# Substitutions in a nanobody against a Streptomyces thioesterase

The target was a thioesterase from Streptomyces: MTFFTFECPIRWSDMDANGHVNNAVYARYLEETRVNMFADLVPSDPQERLRQNFVVSEQTMKFLQPLVYRTEPVAIVARVTGMKAVSFSLECEIQDDQATYLKASTLMAAYDSTQGRVRRLTAAERDSLSRFTECRDSLAA

The binder was a nanobody, numbered sequentially here, which began as: QVQLQESGGGLVQAGGSLRLSCAASGSSFSRYVIGWYRQAPGKQREFVAISLVNTTYYAGSVKGRFTISRDNAKNTVYLQMNSLEPEDTAVYYCNVNRGRNQYWGQGTQVTVSA

Predicted starting complex, target first:
Amino acid sequence: MTFFTFECPIRWSDMDANGHVNNAVYARYLEETRVNMFADLVPSDPQERLRQNFVVSEQTMKFLQPLVYRTEPVAIVARVTGMKAVSFSLECEIQDDQATYLKASTLMAAYDSTQGRVRRLTAAERDSLSRFTECRDSLAA
Amino acid sequence: QVQLQESGGGLVQAGGSLRLSCAASGSSFSRYVIGWYRQAPGKQREFVAISLVNTTYYAGSVKGRFTISRDNAKNTVYLQMNSLEPEDTAVYYCNVNRGRNQYWGQGTQVTVSA
Repeated sequence: MTFFTFECPIRWSDMDANGHVNNAVYARYLEETRVNMFADLVPSDPQERLRQNFVVSEQTMKFLQPLVYRTEPVAIVARVTGMKAVSFSLECEIQDDQATYLKASTLMAAYDSTQGRVRRLTAAERDSLSRFTECRDSLAA
Repeated sequence: QVQLQESGGGLVQAGGSLRLSCAASGSSFSRYVIGWYRQAPGKQREFVAISLVNTTYYAGSVKGRFTISRDNAKNTVYLQMNSLEPEDTAVYYCNVNRGRNQYWGQGTQVTVSA
């Protein structure tokens, strides 16, 4: 079982009138995590980026403790929990040494934006994602 | 760059205890995902225990017997192994994840005799 880790800054403007990070902002933190996790898969050609896109198909968030602005980043840890021909699942936790603030499950679909349809994961995408899976695939060292 | 050195392995009777240590050089552990893995002869490497920043996970076969802990001041992670069984015989590896990078130790042998 191998995790991707991301140090996510909290912005003062992420706070809402209740004095906590707004629930909708957590989706942005999760997106920032995915962008960094998959940075090696972004094609240099902008047209190819549109053909090799990913979209969120489903996302579930469990809010465990309120997160408040501070200057220290929060840690986000992510792992791949399932992989199919056209999709994969992520599990994420947002935490620091004090608490776990959020747990999330995200279903990602491989997507061709130029054709507006779901596509198969490439071999390179499968290889990159397998580095963060729970099982035998992470032990290919 | 992180270099990892495991220690504390050895021969022990069933029911006994060992404490494994993994010392890091080069970088601080404080915000890293740290884990213990093991590989028995002829088997695939499997996770044993993983410490996230605030959360721990254990393989079902070791839950309640093994405890992962860390000392960030010493850049060291531990695996306390109690109630050892012959099935726990394996090479135990320390692993550290940072971002997309993984670092592995060389392993330490644990042998549990009946």

All structures and effects on binding described here were predicted by computation, and none was measured in a laboratory.

## CDR2 and the target's strands

The first mutant was Y57V. In the starting nanobody, CDR2 residue Tyr57 rested against target Phe3 and hydrogen bonded to target Glu93. The substitution was predicted to be neutral, so the starting design remained the template. Val57 only grazed target Met1 and Ser138, which suggested that the tyrosine's ring and hydroxyl had contributed little overall.

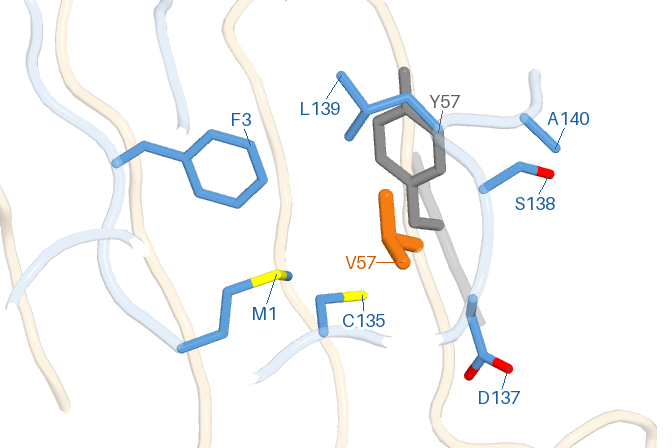
Y57V near target Met1, Phe3 and Ser138, with the old side chain in gray, the new one in orange and target residues in blue. Dashes in these pictures mark polar contacts in a single prediction; the text follows the consensus of the predictions, so the two can differ.

V53I lengthened a CDR2 side chain that lay against target Gln95 and Asp96, with its backbone hydrogen bonded to Gln95. This mutant was superior by the score and became the template. Ile53 kept the same partners, while binder Arg98 gained a salt bridge to target Glu7. The extra carbon may have filled the site better, although the local contacts did not explain the gain.

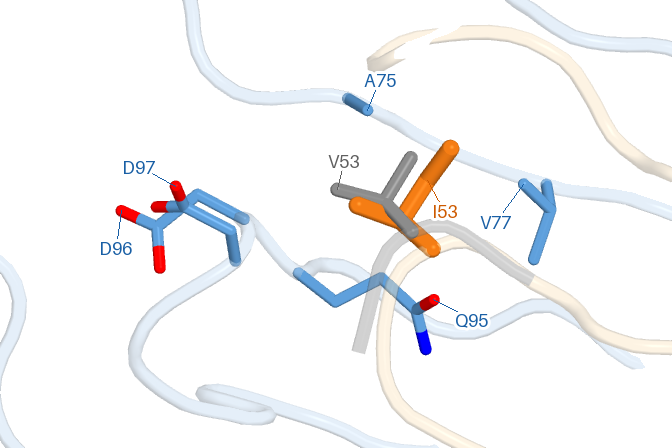
V53I with target Ala75, Val77, Gln95 and Asp96.

## CDR3, CDR1 and the target's N-terminal stretch

R100K changed a CDR3 arginine that touched target Phe4, formed a salt bridge with Asp40 and hydrogen bonded to the backbone of Met37. The prediction was neutral, and the template kept arginine. Lys100 preserved those interactions, though a backbone hydrogen bond to target Arg131 disappeared. Either long, positive side chain apparently suited this site beside the target's helices.

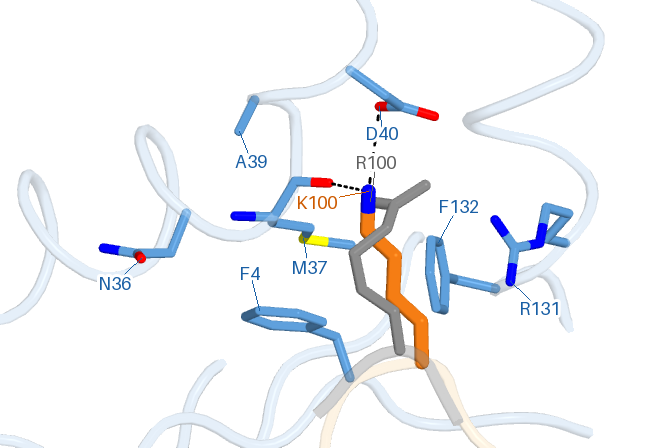
R100K among target Phe4, Met37, Asp40 and Arg131.

Next door, G99Y put a large ring on Gly99, which had hydrogen bonded to target Thr5 through its backbone. It was predicted to be deleterious and was dropped. Tyr99 kept that bonding and added contacts with target Phe4 and Asn36, but binder Arg98 packed less closely against target Glu7. The loop may have needed glycine's small size or backbone freedom more than extra contact.

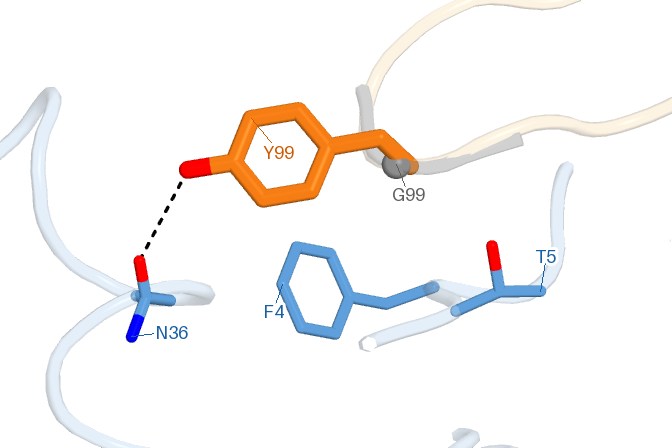
G99Y beside target Phe4, Thr5 and Asn36.

In CDR1, V33P replaced a valine that sat against target Phe3 and Thr5. The mutant was level with the template by the score and was not retained. Pro33 still touched Thr5 and exchanged Phe3 for target Val77, while binder Tyr32 gained a hydrogen bond to target Glu7. One compact nonpolar residue seemed able to stand in for another.

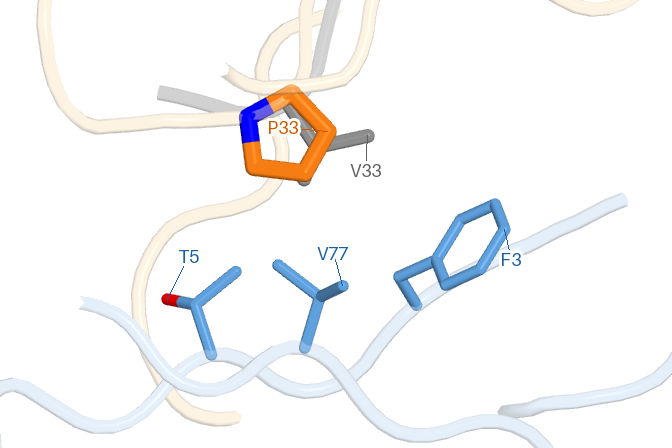
V33P with target Phe3, Thr5 and Val77.

Q102R altered a CDR3 glutamine that only brushed target Thr2. It too was predicted to be neutral, leaving the template unchanged. Arg102 made fuller contact with Thr2 but found no salt bridge, and binder Arg100 lost its packing against target Asp40. The added charge probably had little to do here.

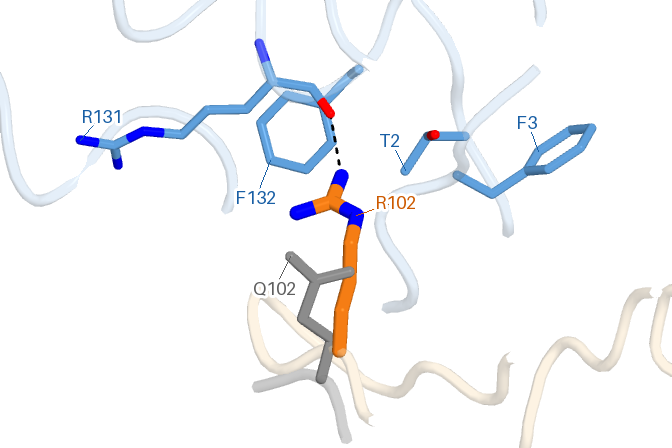
Q102R near target Thr2, Phe3 and Arg131.

## The CDR2 turn and its flank

N54D introduced a negative charge at Asn54, which had contacted target Gln95 and Ala99 and made hydrogen bonds to Gln95, Thr100 and the backbone of Asp97. The mutant was inferior by the score and was set aside. Asp54 engaged only target Thr100, and the salt bridge from binder Arg98 to target Glu7 disappeared. Aspartate lacks asparagine's side-chain hydrogen bond donor, and its charge was probably unwelcome beside target Asp96 and Asp97.

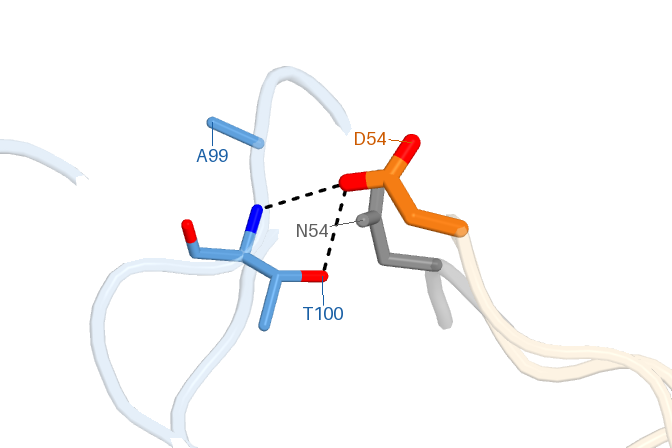
N54D near target Ala99 and Thr100, with the old binder superimposed on the new pose.

Further along CDR2, A59K extended an alanine that had no consistent contact with the target. The predicted effect was neutral, so Ala59 stayed. Lys59 reached target Asp137 and formed a salt bridge, but binder Glu46 now also lay near that aspartate. Repulsion between the acids, or the cost of ordering a flexible lysine, may have cancelled the benefit.

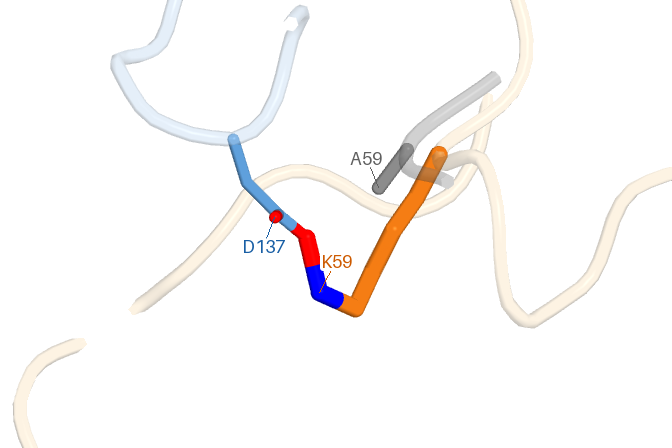
A59K with target Asp137.

Y58H changed the neighboring tyrosine, which likewise had no lasting partner on the target. By the score it was neither superior nor inferior, and it was not carried forward. His58 also stayed out of steady contact, as expected for a position outside the working interface.

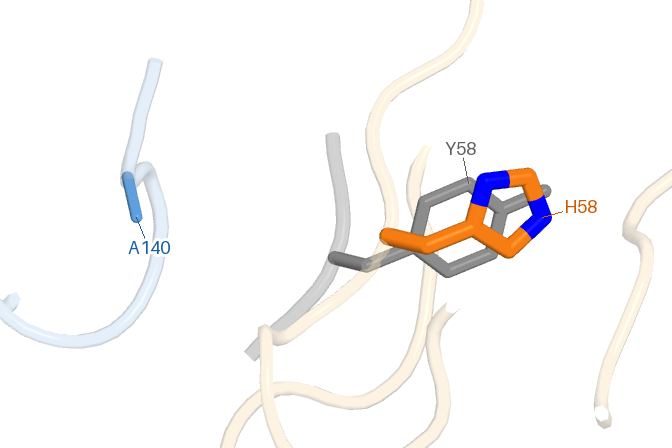
Y58H with target Ala140.

## CDR3 and CDR2 against the helices and strands

R100Y placed an aromatic ring where arginine had touched target Phe4 and paired with Asp40, close to the positive charge of target Arg131. This was predicted to be neutral, and Arg100 was retained. Tyr100 nestled against target Phe4, Met37, Arg131 and Phe132 and hydrogen bonded to the backbones of Asn36 and Met37. Broader packing and relief from charge repulsion plausibly made up for the lost salt bridge.

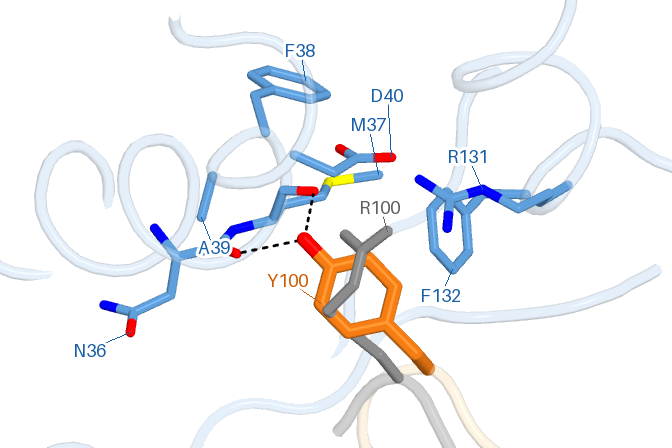
R100Y among target Asn36, Met37, Asp40, Arg131 and Phe132.

I53T put a smaller, polar residue where isoleucine had lain against target Gln95 and Asp96. It was predicted to be strongly deleterious and was discarded. Thr53 hydrogen bonded to Gln95 and the Asp96 backbone, but binder Asn54 lost both its packing and its backbone hydrogen bond with Gln95. Together with V53I, this suggested that nonpolar bulk seated the turn in a way that new hydrogen bonds could not replace.

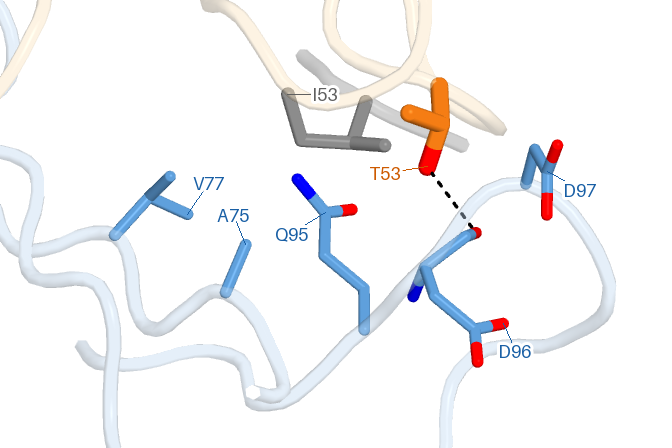
I53T with target Gln95, Asp96 and Asp97.

Y57L replaced a tyrosine that, in this template, made only glancing contact with target Phe3. The result was neutral by the score, and the template stood. Leu57 settled against Phe3, while binder Arg98 lost its salt bridge to target Glu7. As with valine, a purely nonpolar side chain seemed to offer no net advantage here.

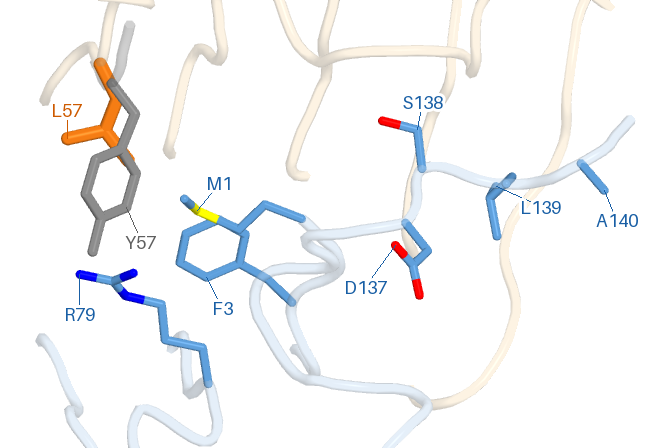
Y57L near target Met1, Phe3 and Arg79.

G99L added a branched side chain to the CDR3 glycine whose backbone paired with target Thr5. The mutant was far inferior by the score, so glycine stayed. Leu99 retained a hydrogen bond to Thr5 but lost the backbone-to-backbone pairing, and flanking binder residues Arg98 and Arg100 lost packing against target Glu7 and Asp40, respectively. Since tyrosine was also unfavorable, bulk at this position probably disturbed the loop's fit.

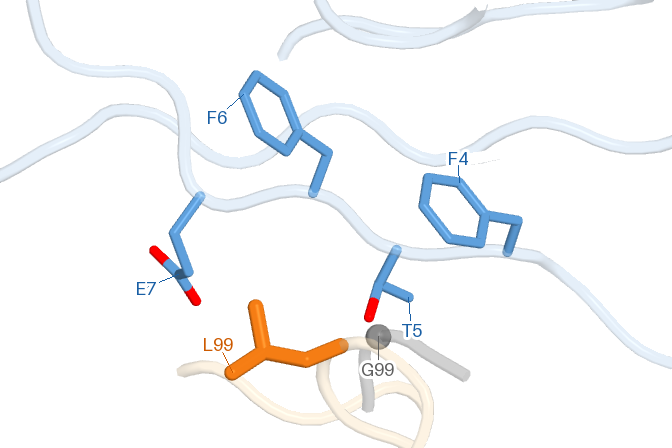
G99L along target Phe4, Thr5, Phe6 and Glu7.

## Around target Phe3, Glu7 and Arg79

I50V shortened a CDR2 isoleucine that touched target Met1 and Phe3. The substitution was predicted to be beneficial and joined V53I in the template. Val50 kept Phe3 and released Met1. Elsewhere, binder Val33, Tyr57 and Arg100 gained packing against target Val77, Glu93 and Phe132, respectively, although some packing on target Glu7 and Asp40 was lost. The smaller side chain may have let the surfaces settle together more comfortably.

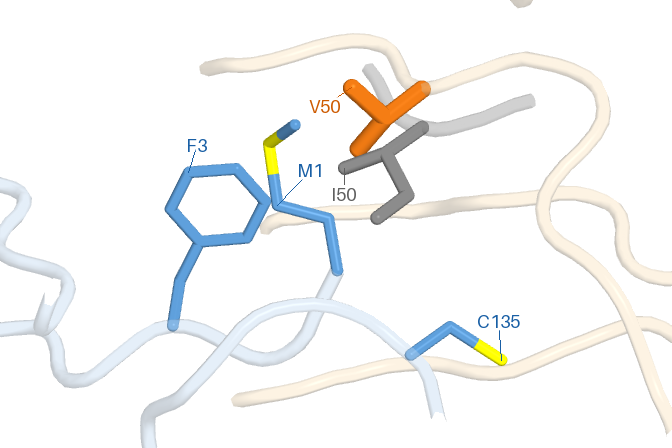
I50V beside target Met1, Phe3 and Cys135.

R31K changed a CDR1 arginine that formed a salt bridge with target Glu7, touched Ala75 and hydrogen bonded to the backbone of Pro73. The prediction was deleterious, and Arg31 was kept. Lys31 preserved the salt bridge but lost the Ala75 and Pro73 contacts. Charge alone appeared insufficient, probably because arginine's broad guanidinium group could serve several partners at once.

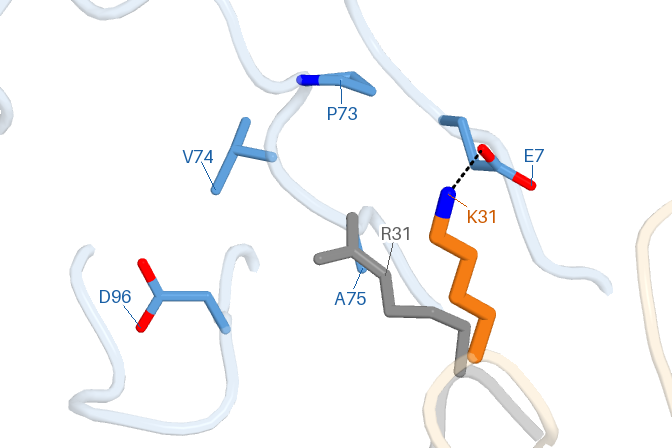
R31K with target Glu7, Pro73 and Ala75.

Y57E introduced an acid where tyrosine now leaned on target Glu93 and hydrogen bonded to it. This mutant was superior by the score and became the template. Glu57 formed a salt bridge with target Arg79 despite lying near the like-charged Glu93, and binder Asn97 gained a hydrogen bond to the backbone of target Phe3. The new charge pair was the likely advantage, since valine and leucine, both neutral in earlier templates, could not have made it.

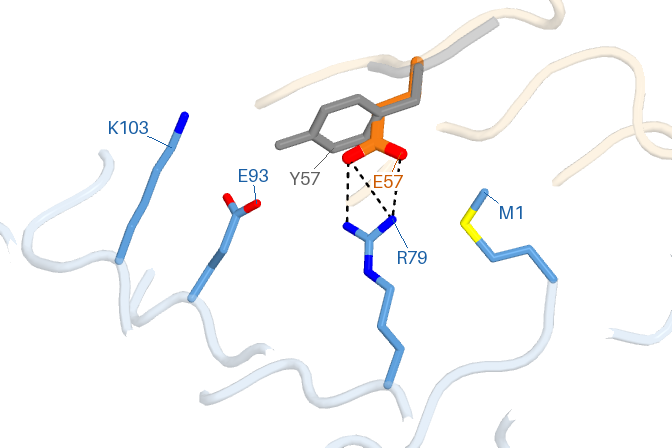
Y57E near target Arg79, Glu93 and Lys103.

## The whole interface

The best design overall carried I50V/V53I/Y57E and was far superior to the start by the score, with a confidently predicted interface.

Its sequence was: QVQLQESGGGLVQAGGSLRLSCAASGSSFSRYVIGWYRQAPGKQREFVAVSLINTTEYAGSVKGRFTISRDNAKNTVYLQMNSLEPEDTAVYYCNVNRGRNQYWGQGTQVTVSA

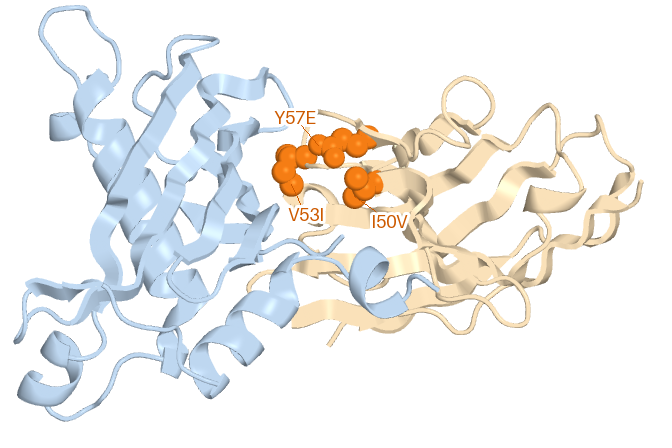
The final complex, with the target in pale blue, the binder in pale orange and the I50V/V53I/Y57E side chains as orange spheres.

Against this target, the predictions favored closely sized nonpolar residues in CDR2: valine at binder position 50 against target Phe3, and isoleucine at 53 against target Ala75, Gln95 and Asp96. Binder Val33 and Leu52 also covered Phe3, while framework Tyr37 and Phe47 held target Met1, although of these only position 33 was varied.

Around that patch, they favored binder Arg31 for target Glu7 and Pro73, uncharged Asn54 at the target's acidic turn, Glu57 opposite target Arg79, and Gly99 for backbone pairing with target Thr5. Binder position 100 accepted arginine, lysine or tyrosine against target Phe4 and the adjacent helices, and the substitutions at 58, 59 and 102 offered no predicted gain. The changes to avoid, by these predictions, were bulk at 99, a small polar residue at 53, an acid at 54 and lysine in place of Arg31.